# Minibinder design against DNA polymerase III subunit epsilon

The target was DNA polymerase III subunit epsilon from Sutterellaceae, possibly a single domain of it.

Target sequence: MSRIICFDTETTGLSWRHGDRVVEIGAVELDGNLQIVSRFQTYLNPERRCSPSATAVHGLTDAFLATKPKFSEVADEFLEFVRGATLVAHNAPFDTGFINCELSRLSLPDLSQNGCEIFDTLRLARRLYPNAHRGLNDLCIRFGIDITGRALHGALLDSELLACVYPRLLQEQREQALRSEIP

Starting binder sequence: QDIKELAIEIFDYMMDKFQRRRGGKLDEDLVEKFKKEFLELVEENGVKSEEELNKLFDKFFLEVIKILLQ

The two are predicted to dock like this:
């Protein structure tokens, strides 16, 4: 049975193709009851500065990140955590593109070659709610998931929020499929 | 994928992240106004590449954040 891991990243900017790097990885593994059973989190020295808007959003300063391990130092641990899992992300091409670019810089196998499958909750949400806002914050509001008062920050917080949202999207998918079966 | 579609995607992505960091709802009319303004800037500047788009977005969104945090 495939493991389910919800994950999120923070980055220096918007494009790995133009040299942006990962500065945080957060991930949570779900068991068969969709309960969190393990967590992975790391900050990363991206070896470059963050764009001003990225820093303004994620709050991770260049000085703070300069003290952290480089991706090469954590890559094996990260891959061991995710190997063979279904990776769930909101706008998954973004996060997987960044991770796969980091792996490629090290000449390491990408996520697919490590046996991962990718599940994009944003793509599903767009299909289920074609006329609504489908950001992770919007889905939390829709499902009554409290995003205030949590002690977690950054990518780990987003991963835990996604772990709450993911089951609700699957339930809505099942409910819409049942409705469409009525002749 | 055209530049307008990519502009929508990056605006929505960054706005979604910003809202989570502030733990609540923003005024949807104001968010849609900023989104419309960004899309107009993209068109007015004749943006042709992702690199140009990201540079324009970074300046624009930083100003949006300043306004929203007042």
């Amino acid at each position: 049975m495939s493991r389910i891991i919800c994950f999120d990243t923070e980055t220096t900017g918007l494009s790995w193709r133009h040299g942006d790097r990962v500065v945080e990885i957060g991930a949570v593994e779900l068991d068969g009851n969709l309960q969190i059973v393990s967590r992975f989190q790391t900050y990363l020295n991206p070896e470059r500065r963050c764009s001003p808007s990225a820093t303004a959003v994620h709050g991770l300063t260049d000085a703070f990140l300069a003290t952290k391990p480089k991706f090469s130092e954590v890559a094996d641990e990260f891959l061991e955590f995710v190997r063979g899992a279904t990776l769930v992300a909101h706008n998954a091409p973004f996060d997987t593109g960044f991770i796969n670019c980091e792996l490629s810089r090290l000449s390491l196998p990408d996520l697919s070659q490590n046996g991962c499958e990718i599940f994009d909750t944003l793509r599903l949400a767009r299909r289920l709610y074609p006329n609504a806002h489908r950001g992770l914050n919007d889905l939390c509001i829709r499902f009554g998931i409290d995003i205030t008062g949590r002690a977690l920050h950054g990518a780990l917080l987003d991963s835990e929020l996604l772990a709450c949202v993911y089951p609700r999207l699957l339930q809505e998918q099942r409910e819409q499929a049942l409705r469409s079966e009525i002749p | 994928q055209d530049i307008k579609e990519l502009a929508i995607e990056i605006f929505d992505y960054m706005m979604d992240k910003f809202q989570r960091r502030r733990g609540g709802k923003l005024d949807e009319d104001l968010v849609e106004k900023f989104k419309k303004e960004f899309l107009e800037l993209v068109e007015e500047n004749g943006v042709k590449s992702e690199e140009e788009l990201n540079k324009l977005f970074d300046k624009f969104f930083l100003e949006v954040i300043k306004i929203l945090l007042q």

All structures and binding effects described here were predicted by computation rather than measured.

## 1. Binder Glu32

Aspartate in place of Glu32 gave no appreciable change in predicted binding. From the binder's second helix, glutamate had only grazed target His133, whereas the shorter aspartate hydrogen-bonded to it. A polar bond at the edge of an interface competes with water, which may explain the lack of benefit. The starting design remained the baseline.

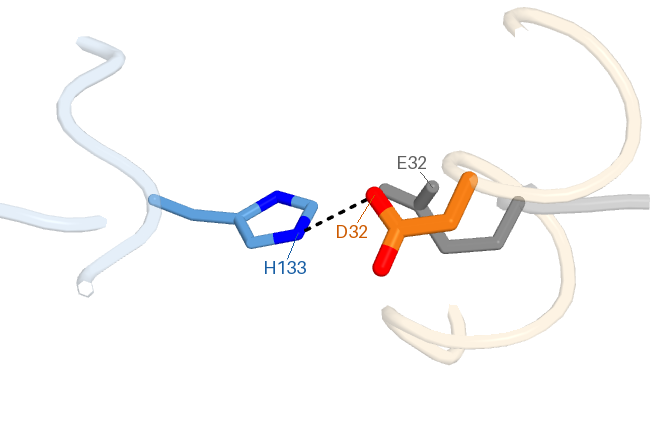
Aspartate in place of Glu32 near target His133, with the old side chain in gray, the new one in orange and target residues in blue. In every panel, a dashed line is a polar contact in that particular model; the text follows the consensus of the predictions, so the two can differ.

## 2. Binder Tyr13, Lys17 and Arg21

With phenylalanine in place of Tyr13, leucine in place of Lys17 and histidine in place of Arg21, the modelled interaction was strongly disfavoured. All three sat on the first helix, and Phe13 still lay against target Leu14 and Phe94.

Lys17 had formed salt bridges with target Asp8 and Glu10 and a hydrogen bond to the Thr9 backbone; leucine only rested against Val57. His21 hydrogen-bonded to target Glu10 and the His153 backbone but lost arginine's salt bridges to Glu10 and Asp158. Removing two positive charges from this acidic patch was the likely cause, though no substitution was isolated here. The set was discarded.

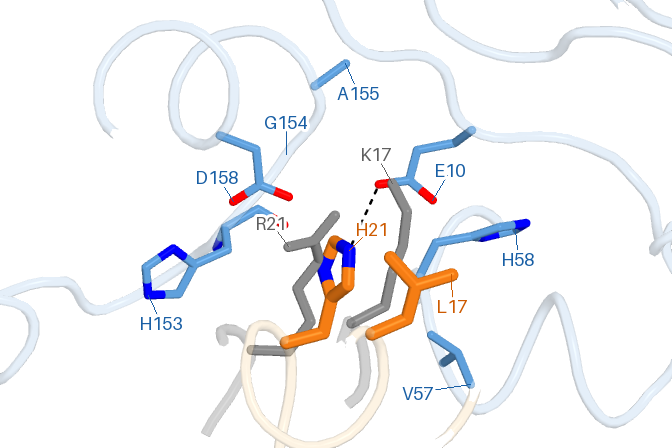
Histidine in place of Arg21 and leucine in place of Lys17, with target Glu10, Val57, His58 and Asp158.

## 3. Binder Glu51

Leucine in place of Glu51 yielded a binder predicted to grip about as firmly as the baseline. Glutamate, on the third helix, had leaned on target His18, which leucine scarcely reached. That contact seemed to matter little, and Glu51 stayed.

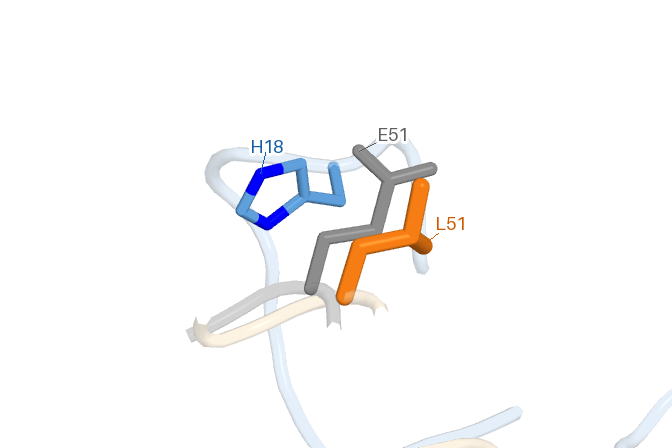
Leucine in place of Glu51 beside target His18.

## 4. Binder Lys17

Phenylalanine in place of Lys17 made a far worse binder in the prediction. No reliable bound arrangement emerged, so the new contacts could not be read. An uncharged ring cannot replace lysine's bonds to target Asp8, Glu10 and the Thr9 backbone. This single substitution suggested that Lys17 anchored the interface, and the lysine was retained.

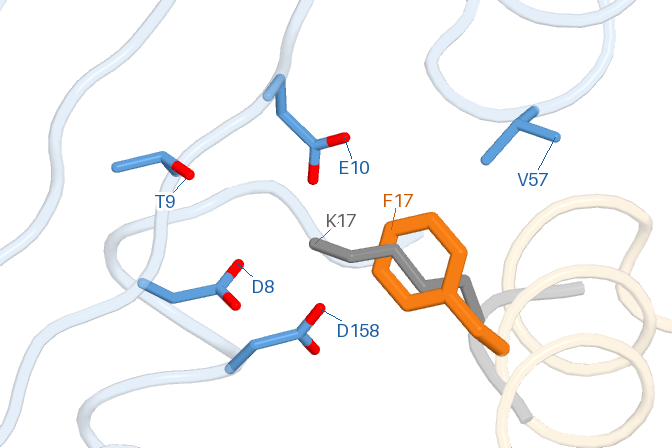
Phenylalanine in place of Lys17, with target Asp8, Thr9, Glu10 and Asp158.

## 5. Binder Ile10

With tyrosine in place of Ile10, the computed interaction was favoured. Both side chains packed from the first helix against Leu14 in a target loop. Elsewhere, binder Glu50 settled against target Ser15, and binder Asn54 drew away from target Leu14. The longer side chain may have covered that leucine better, although the contacts did not clearly explain the gain. This design became the baseline.

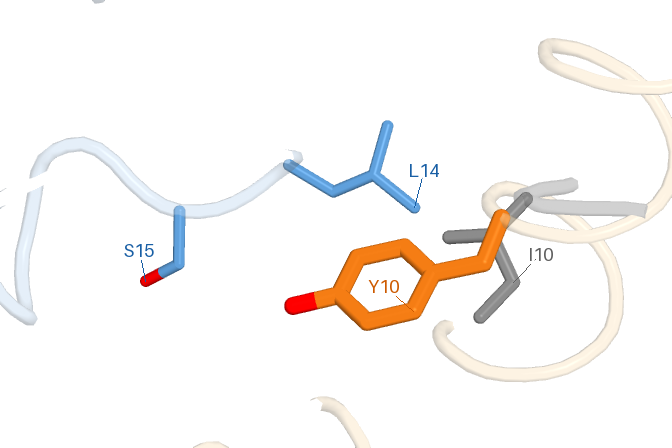
Tyrosine in place of Ile10, with target Leu14 and Ser15.

## 6. Binder Glu28

Arginine in place of Glu28 left the predicted grip about as firm as the baseline's. This second-helix residue stayed against target His133 and gained a salt bridge to Asp138, while binder Lys25 lost contact with target Ile141. The gain and loss may have cancelled, and the substitution was not kept.

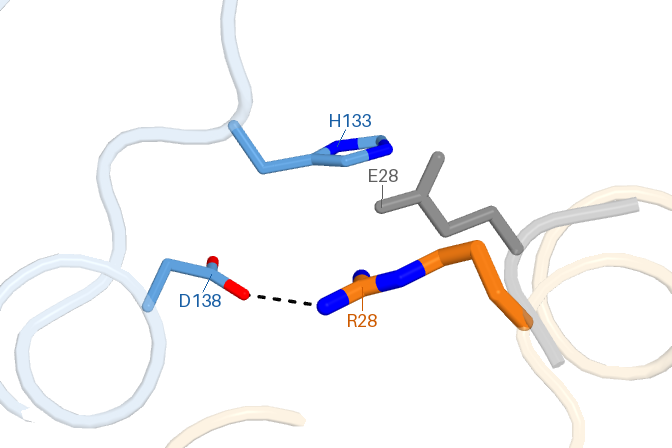
Arginine in place of Glu28, with target His133 and Asp138.

## 7. Binder Gln19, Lys25 and Asp58

Tyrosine in place of Gln19, valine in place of Lys25 and tyrosine in place of Asp58 gave a much worse predicted binder. Tyr19, on the first helix, hardly met target Asn137, where glutamine had packed. In the following loop, Val25 lost lysine's salt bridge to target Asp138 and its contact with Ile141.

On the third helix, Asp58 had hydrogen-bonded to target Ser51 and Ser53. The bulkier tyrosine kept a backbone bond to Ser53 but reached across to target Leu14 and Asp20. Binder Asp16 also lost its bond to the target Asn137 backbone. Several polar contacts were disrupted at once, so no one substitution could be blamed. The baseline stood.

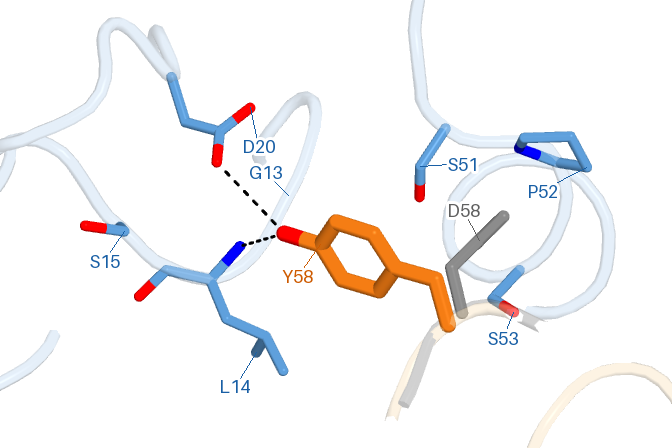
Tyrosine in place of Asp58, with target Leu14, Asp20, Ser51 and Ser53.

## 8. Binder Arg20, Glu44 and Asn54

With isoleucine in place of Arg20, arginine in place of Glu44 and leucine in place of Asn54, binding was predicted to be favoured. Ile20, on the first helix, gave up a salt bridge to target Asp158, kept contact with Leu136 and Asn137, and added Ile147. On the third helix, Leu54 packed against target Leu14, Ser15 and His18, where asparagine had only brushed the first two.

Position 44, on the second helix, had no lasting target contact in either form. Better nonpolar packing at positions 20 and 54 plausibly explained the gain, but neither was tested alone. All three substitutions entered the baseline.

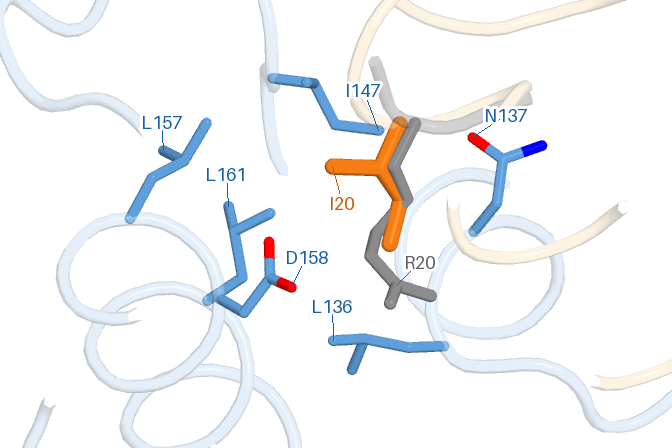
Isoleucine in place of Arg20, with target Leu136, Asn137, Ile147 and Asp158.

## 9. Binder Ile65

Tryptophan in place of Ile65 yielded a binder expected to grip less firmly than the baseline. From the third helix, isoleucine had touched target Ala56, and tryptophan extended to Val57 as well. However, binder Phe18 lost contact with target Val57, and binder Lys17 no longer packed against target Glu10. The large ring probably crowded its neighbours, and Ile65 stayed.

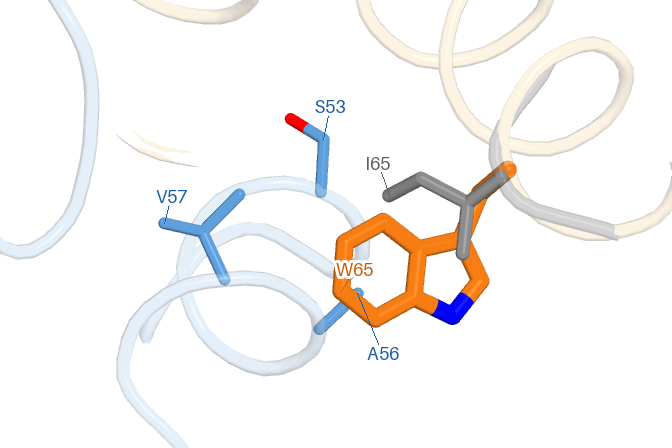
Tryptophan in place of Ile65, with target Ser53, Ala56 and Val57.

## 10. Binder Phe18

Leucine in place of Phe18 produced essentially no change in modelled binding. The first-helix ring had rested on target Val57, which leucine only skimmed, while binder Lys25 gained a salt bridge to target Asp138. The ring's contact appeared dispensable, but the baseline was unchanged.

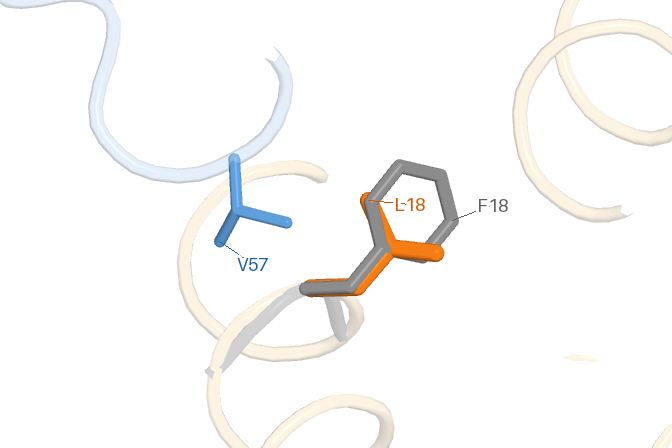
Leucine in place of Phe18 beside target Val57.

## 11. Binder Asp16, Leu54 and Leu62

With leucine in place of Asp16, histidine in place of Leu54 and threonine in place of Leu62, the predicted interaction was heavily disfavoured. Asp16, on the first helix, had accepted hydrogen bonds from the backbone of target Leu136 and Asn137, at the start of a helix. Leucine removed a negative charge near target Asp138 but could not make those bonds.

His54 and Thr62, on the third helix, bonded to the target backbone at Leu14 and Ser53 respectively. His54 lost packing against target Ser15 and His18, and Thr62 against Pro52 and Ser53. Lost backbone bonds and reduced packing could both have contributed, and the set was dropped.

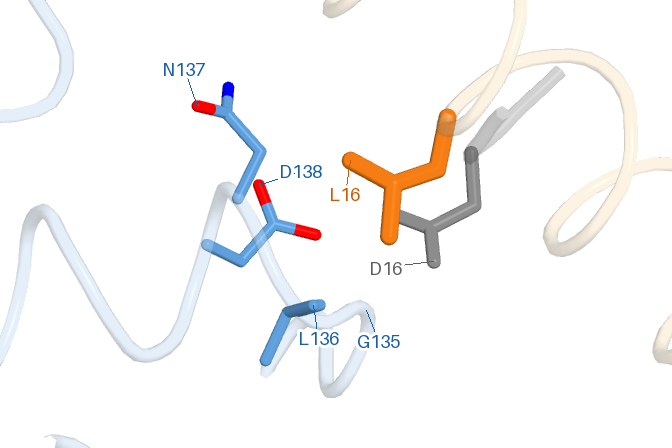
Leucine in place of Asp16, with target Gly135, Leu136, Asn137 and Asp138.

## 12. Binder Gln19

Isoleucine in place of Gln19 gave a computed grip much like the baseline's. It stayed against target Asn137 without glutamine's hydrogen bond, suggesting that the bond added little. Elsewhere, binder Glu50 gained a salt bridge to target Arg17, and binder Arg21 lost contact with target Val57. Gln19 was retained.

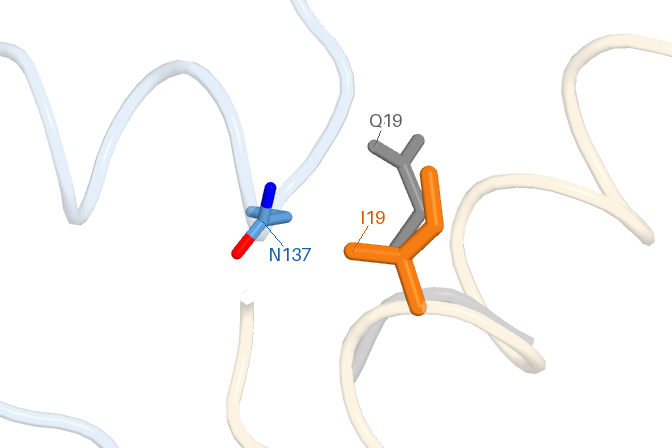
Isoleucine in place of Gln19 beside target Asn137.

## 13. Binder Gln19, Lys33 and Lys36

Isoleucine in place of Gln19, with glutamate in place of both Lys33 and Lys36, brought no real change in predicted binding. Ile19 again packed against target Asn137. Neither second-helix position held a target contact before or after, which probably explained why reversing their charges was tolerated. None was carried forward.

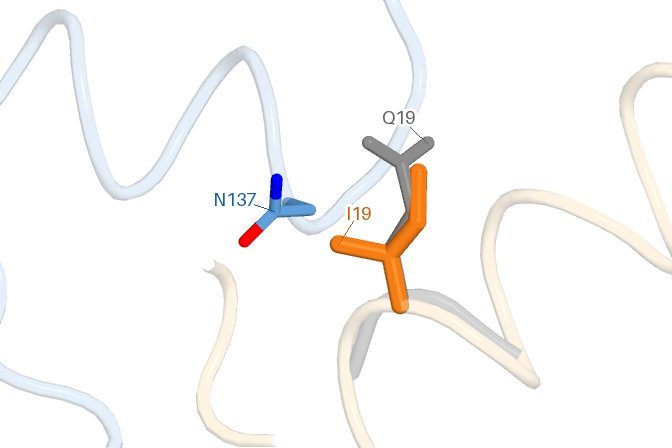
Isoleucine in place of Gln19 in the triple variant, with target Asn137.

## 14. Binder Asp2, Glu51 and Phe57

With serine in place of Asp2, lysine in place of Glu51 and histidine in place of Phe57, the modelled interaction was largely unaffected. Position 2, near the binder's N-terminus, never engaged the target. On the third helix, Lys51 leaned more closely on target His18, and His57 preserved phenylalanine's contact with target Leu14, perhaps because it too is a flat ring. Binder Phe61 lost contact with target Ser53. The baseline was kept.

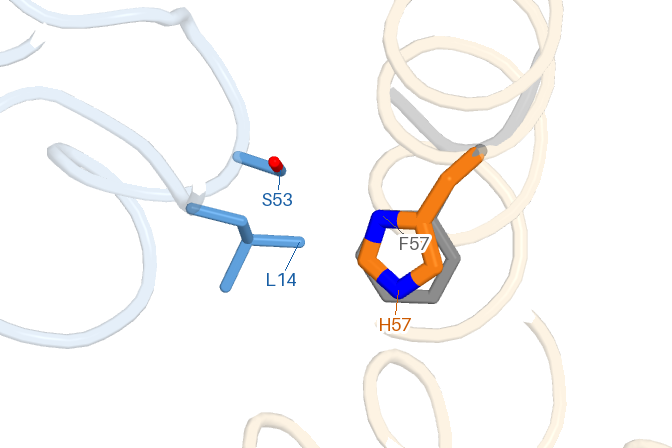
Histidine in place of Phe57, with target Leu14 and Ser53.

## 15. Binder Glu32

Aspartate in place of Glu32, now tried on the updated baseline, left the expected grip about as firm. As in trial 1, a glancing contact with target His133 became a hydrogen bond without evident benefit, and it was not adopted.

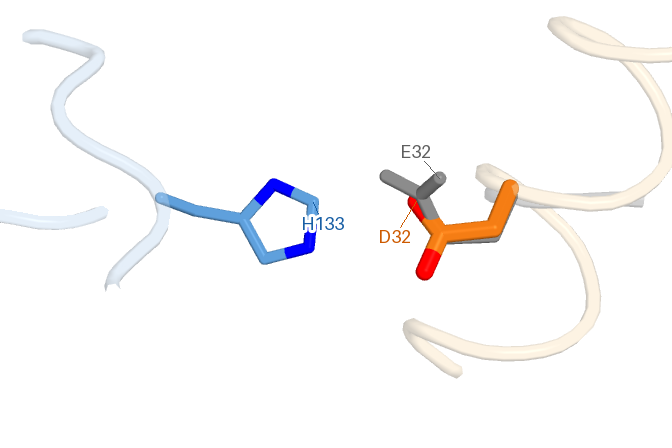
Aspartate in place of Glu32 on the updated baseline, beside target His133.

## 16. Binder Tyr10

Methionine in place of Tyr10 made little difference to predicted binding. It packed against target Leu14 as tyrosine had, and binder Glu50 gained a salt bridge to target Arg17. Together with trial 5, this suggested that reach mattered more here than an aromatic ring. Tyr10 stayed.

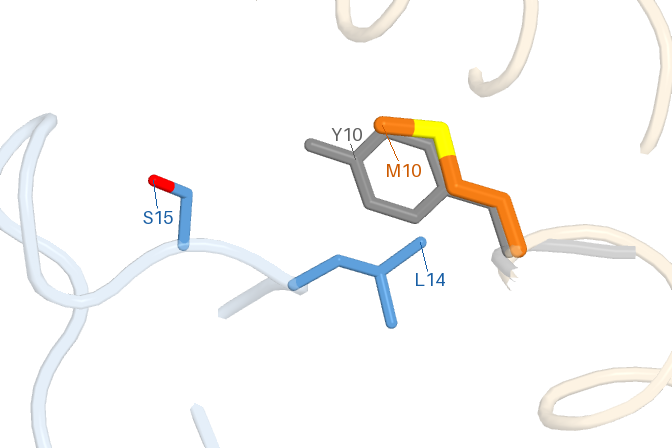
Methionine in place of Tyr10, with target Leu14 and Ser15.

## 17. Binder Lys17, Lys25 and Phe61

With valine in place of Lys17, arginine in place of Lys25 and glycine in place of Phe61, the computed interaction was severely disfavoured. The complex could not be modelled with confidence. In the baseline, Lys17 had formed salt bridges with target Asp8, Glu10 and Asp158, Lys25 had touched target Ile141, and Phe61 had covered target Ser53.

Given trial 4, losing Lys17 was probably enough, although glycine may also have loosened the third helix. The variant was discarded.

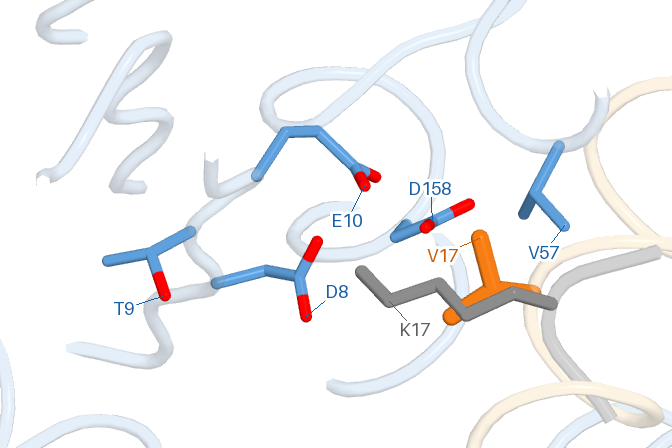
Valine in place of Lys17, with target Asp8, Thr9, Glu10 and Asp158.

## 18. Binder Gln19, Glu28 and Lys36

Isoleucine in place of Gln19, arginine in place of Glu28 and glutamate in place of Lys36 yielded a binder predicted to hold about as firmly as the baseline. Ile19 again lost the hydrogen bond to target Asn137, and position 36 stayed clear of the target. Where Glu28 had only grazed target His133, arginine hydrogen-bonded to it and formed a salt bridge with Asp138. As in trial 6, these peripheral bonds brought no net gain, and the baseline stood.

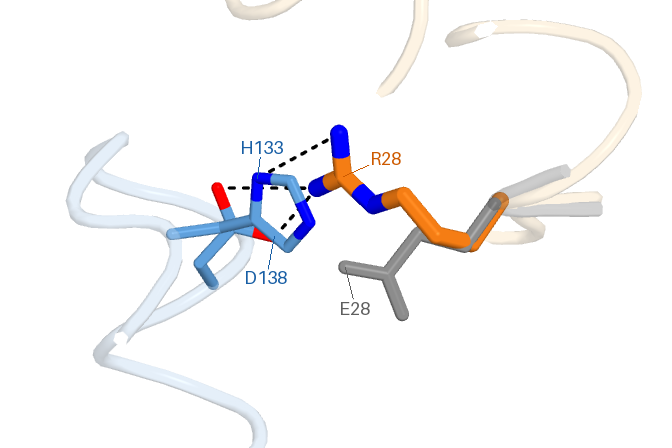
Arginine in place of Glu28 in the triple variant, with target His133 and Asp138.

## Final design and target preferences

The best design came from trial 8. It differed from the start by Tyr10, Ile20, Arg44 and Leu54, and was predicted to bind better, with a confidently modelled interface.

Final binder sequence: QDIKELAIEYFDYMMDKFQIRRGGKLDEDLVEKFKKEFLELVERNGVKSEEELLKLFDKFFLEVIKILLQ

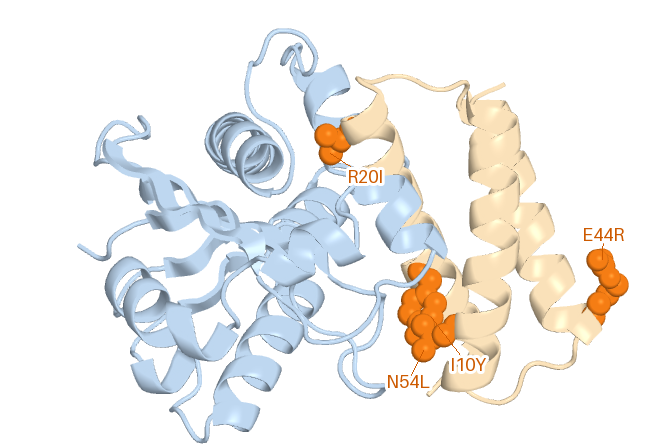
The whole final complex, with the target in pale blue, the binder in pale orange and side chains that differ from the start as orange spheres.

Above all, the predictions favoured lysine at binder position 17, facing target Asp8, Glu10 and Asp158; every variant with a nonpolar residue there fared far worse. They also supported keeping binder Arg21 at that acidic patch, Asp16 against the target's Leu136 and Asn137 backbone, and Asp58 beside target Ser53, although these three were changed only in combinations.

Around this polar core, the predictions favoured packing. Target Leu14 was covered by a long side chain at binder position 10, either tyrosine or methionine, along with Tyr13, Met14, Leu54 and a ring at position 57. Binder Ile20 suited target Leu136 and Ile147, while binder Leu62 and Ile65 lay against target Pro52 and Ala56. The predictions argued against tryptophan at binder position 65 and against removing positive charge from positions 17 and 21, and gave no reward for extra peripheral bonds to target His133 or Asp138.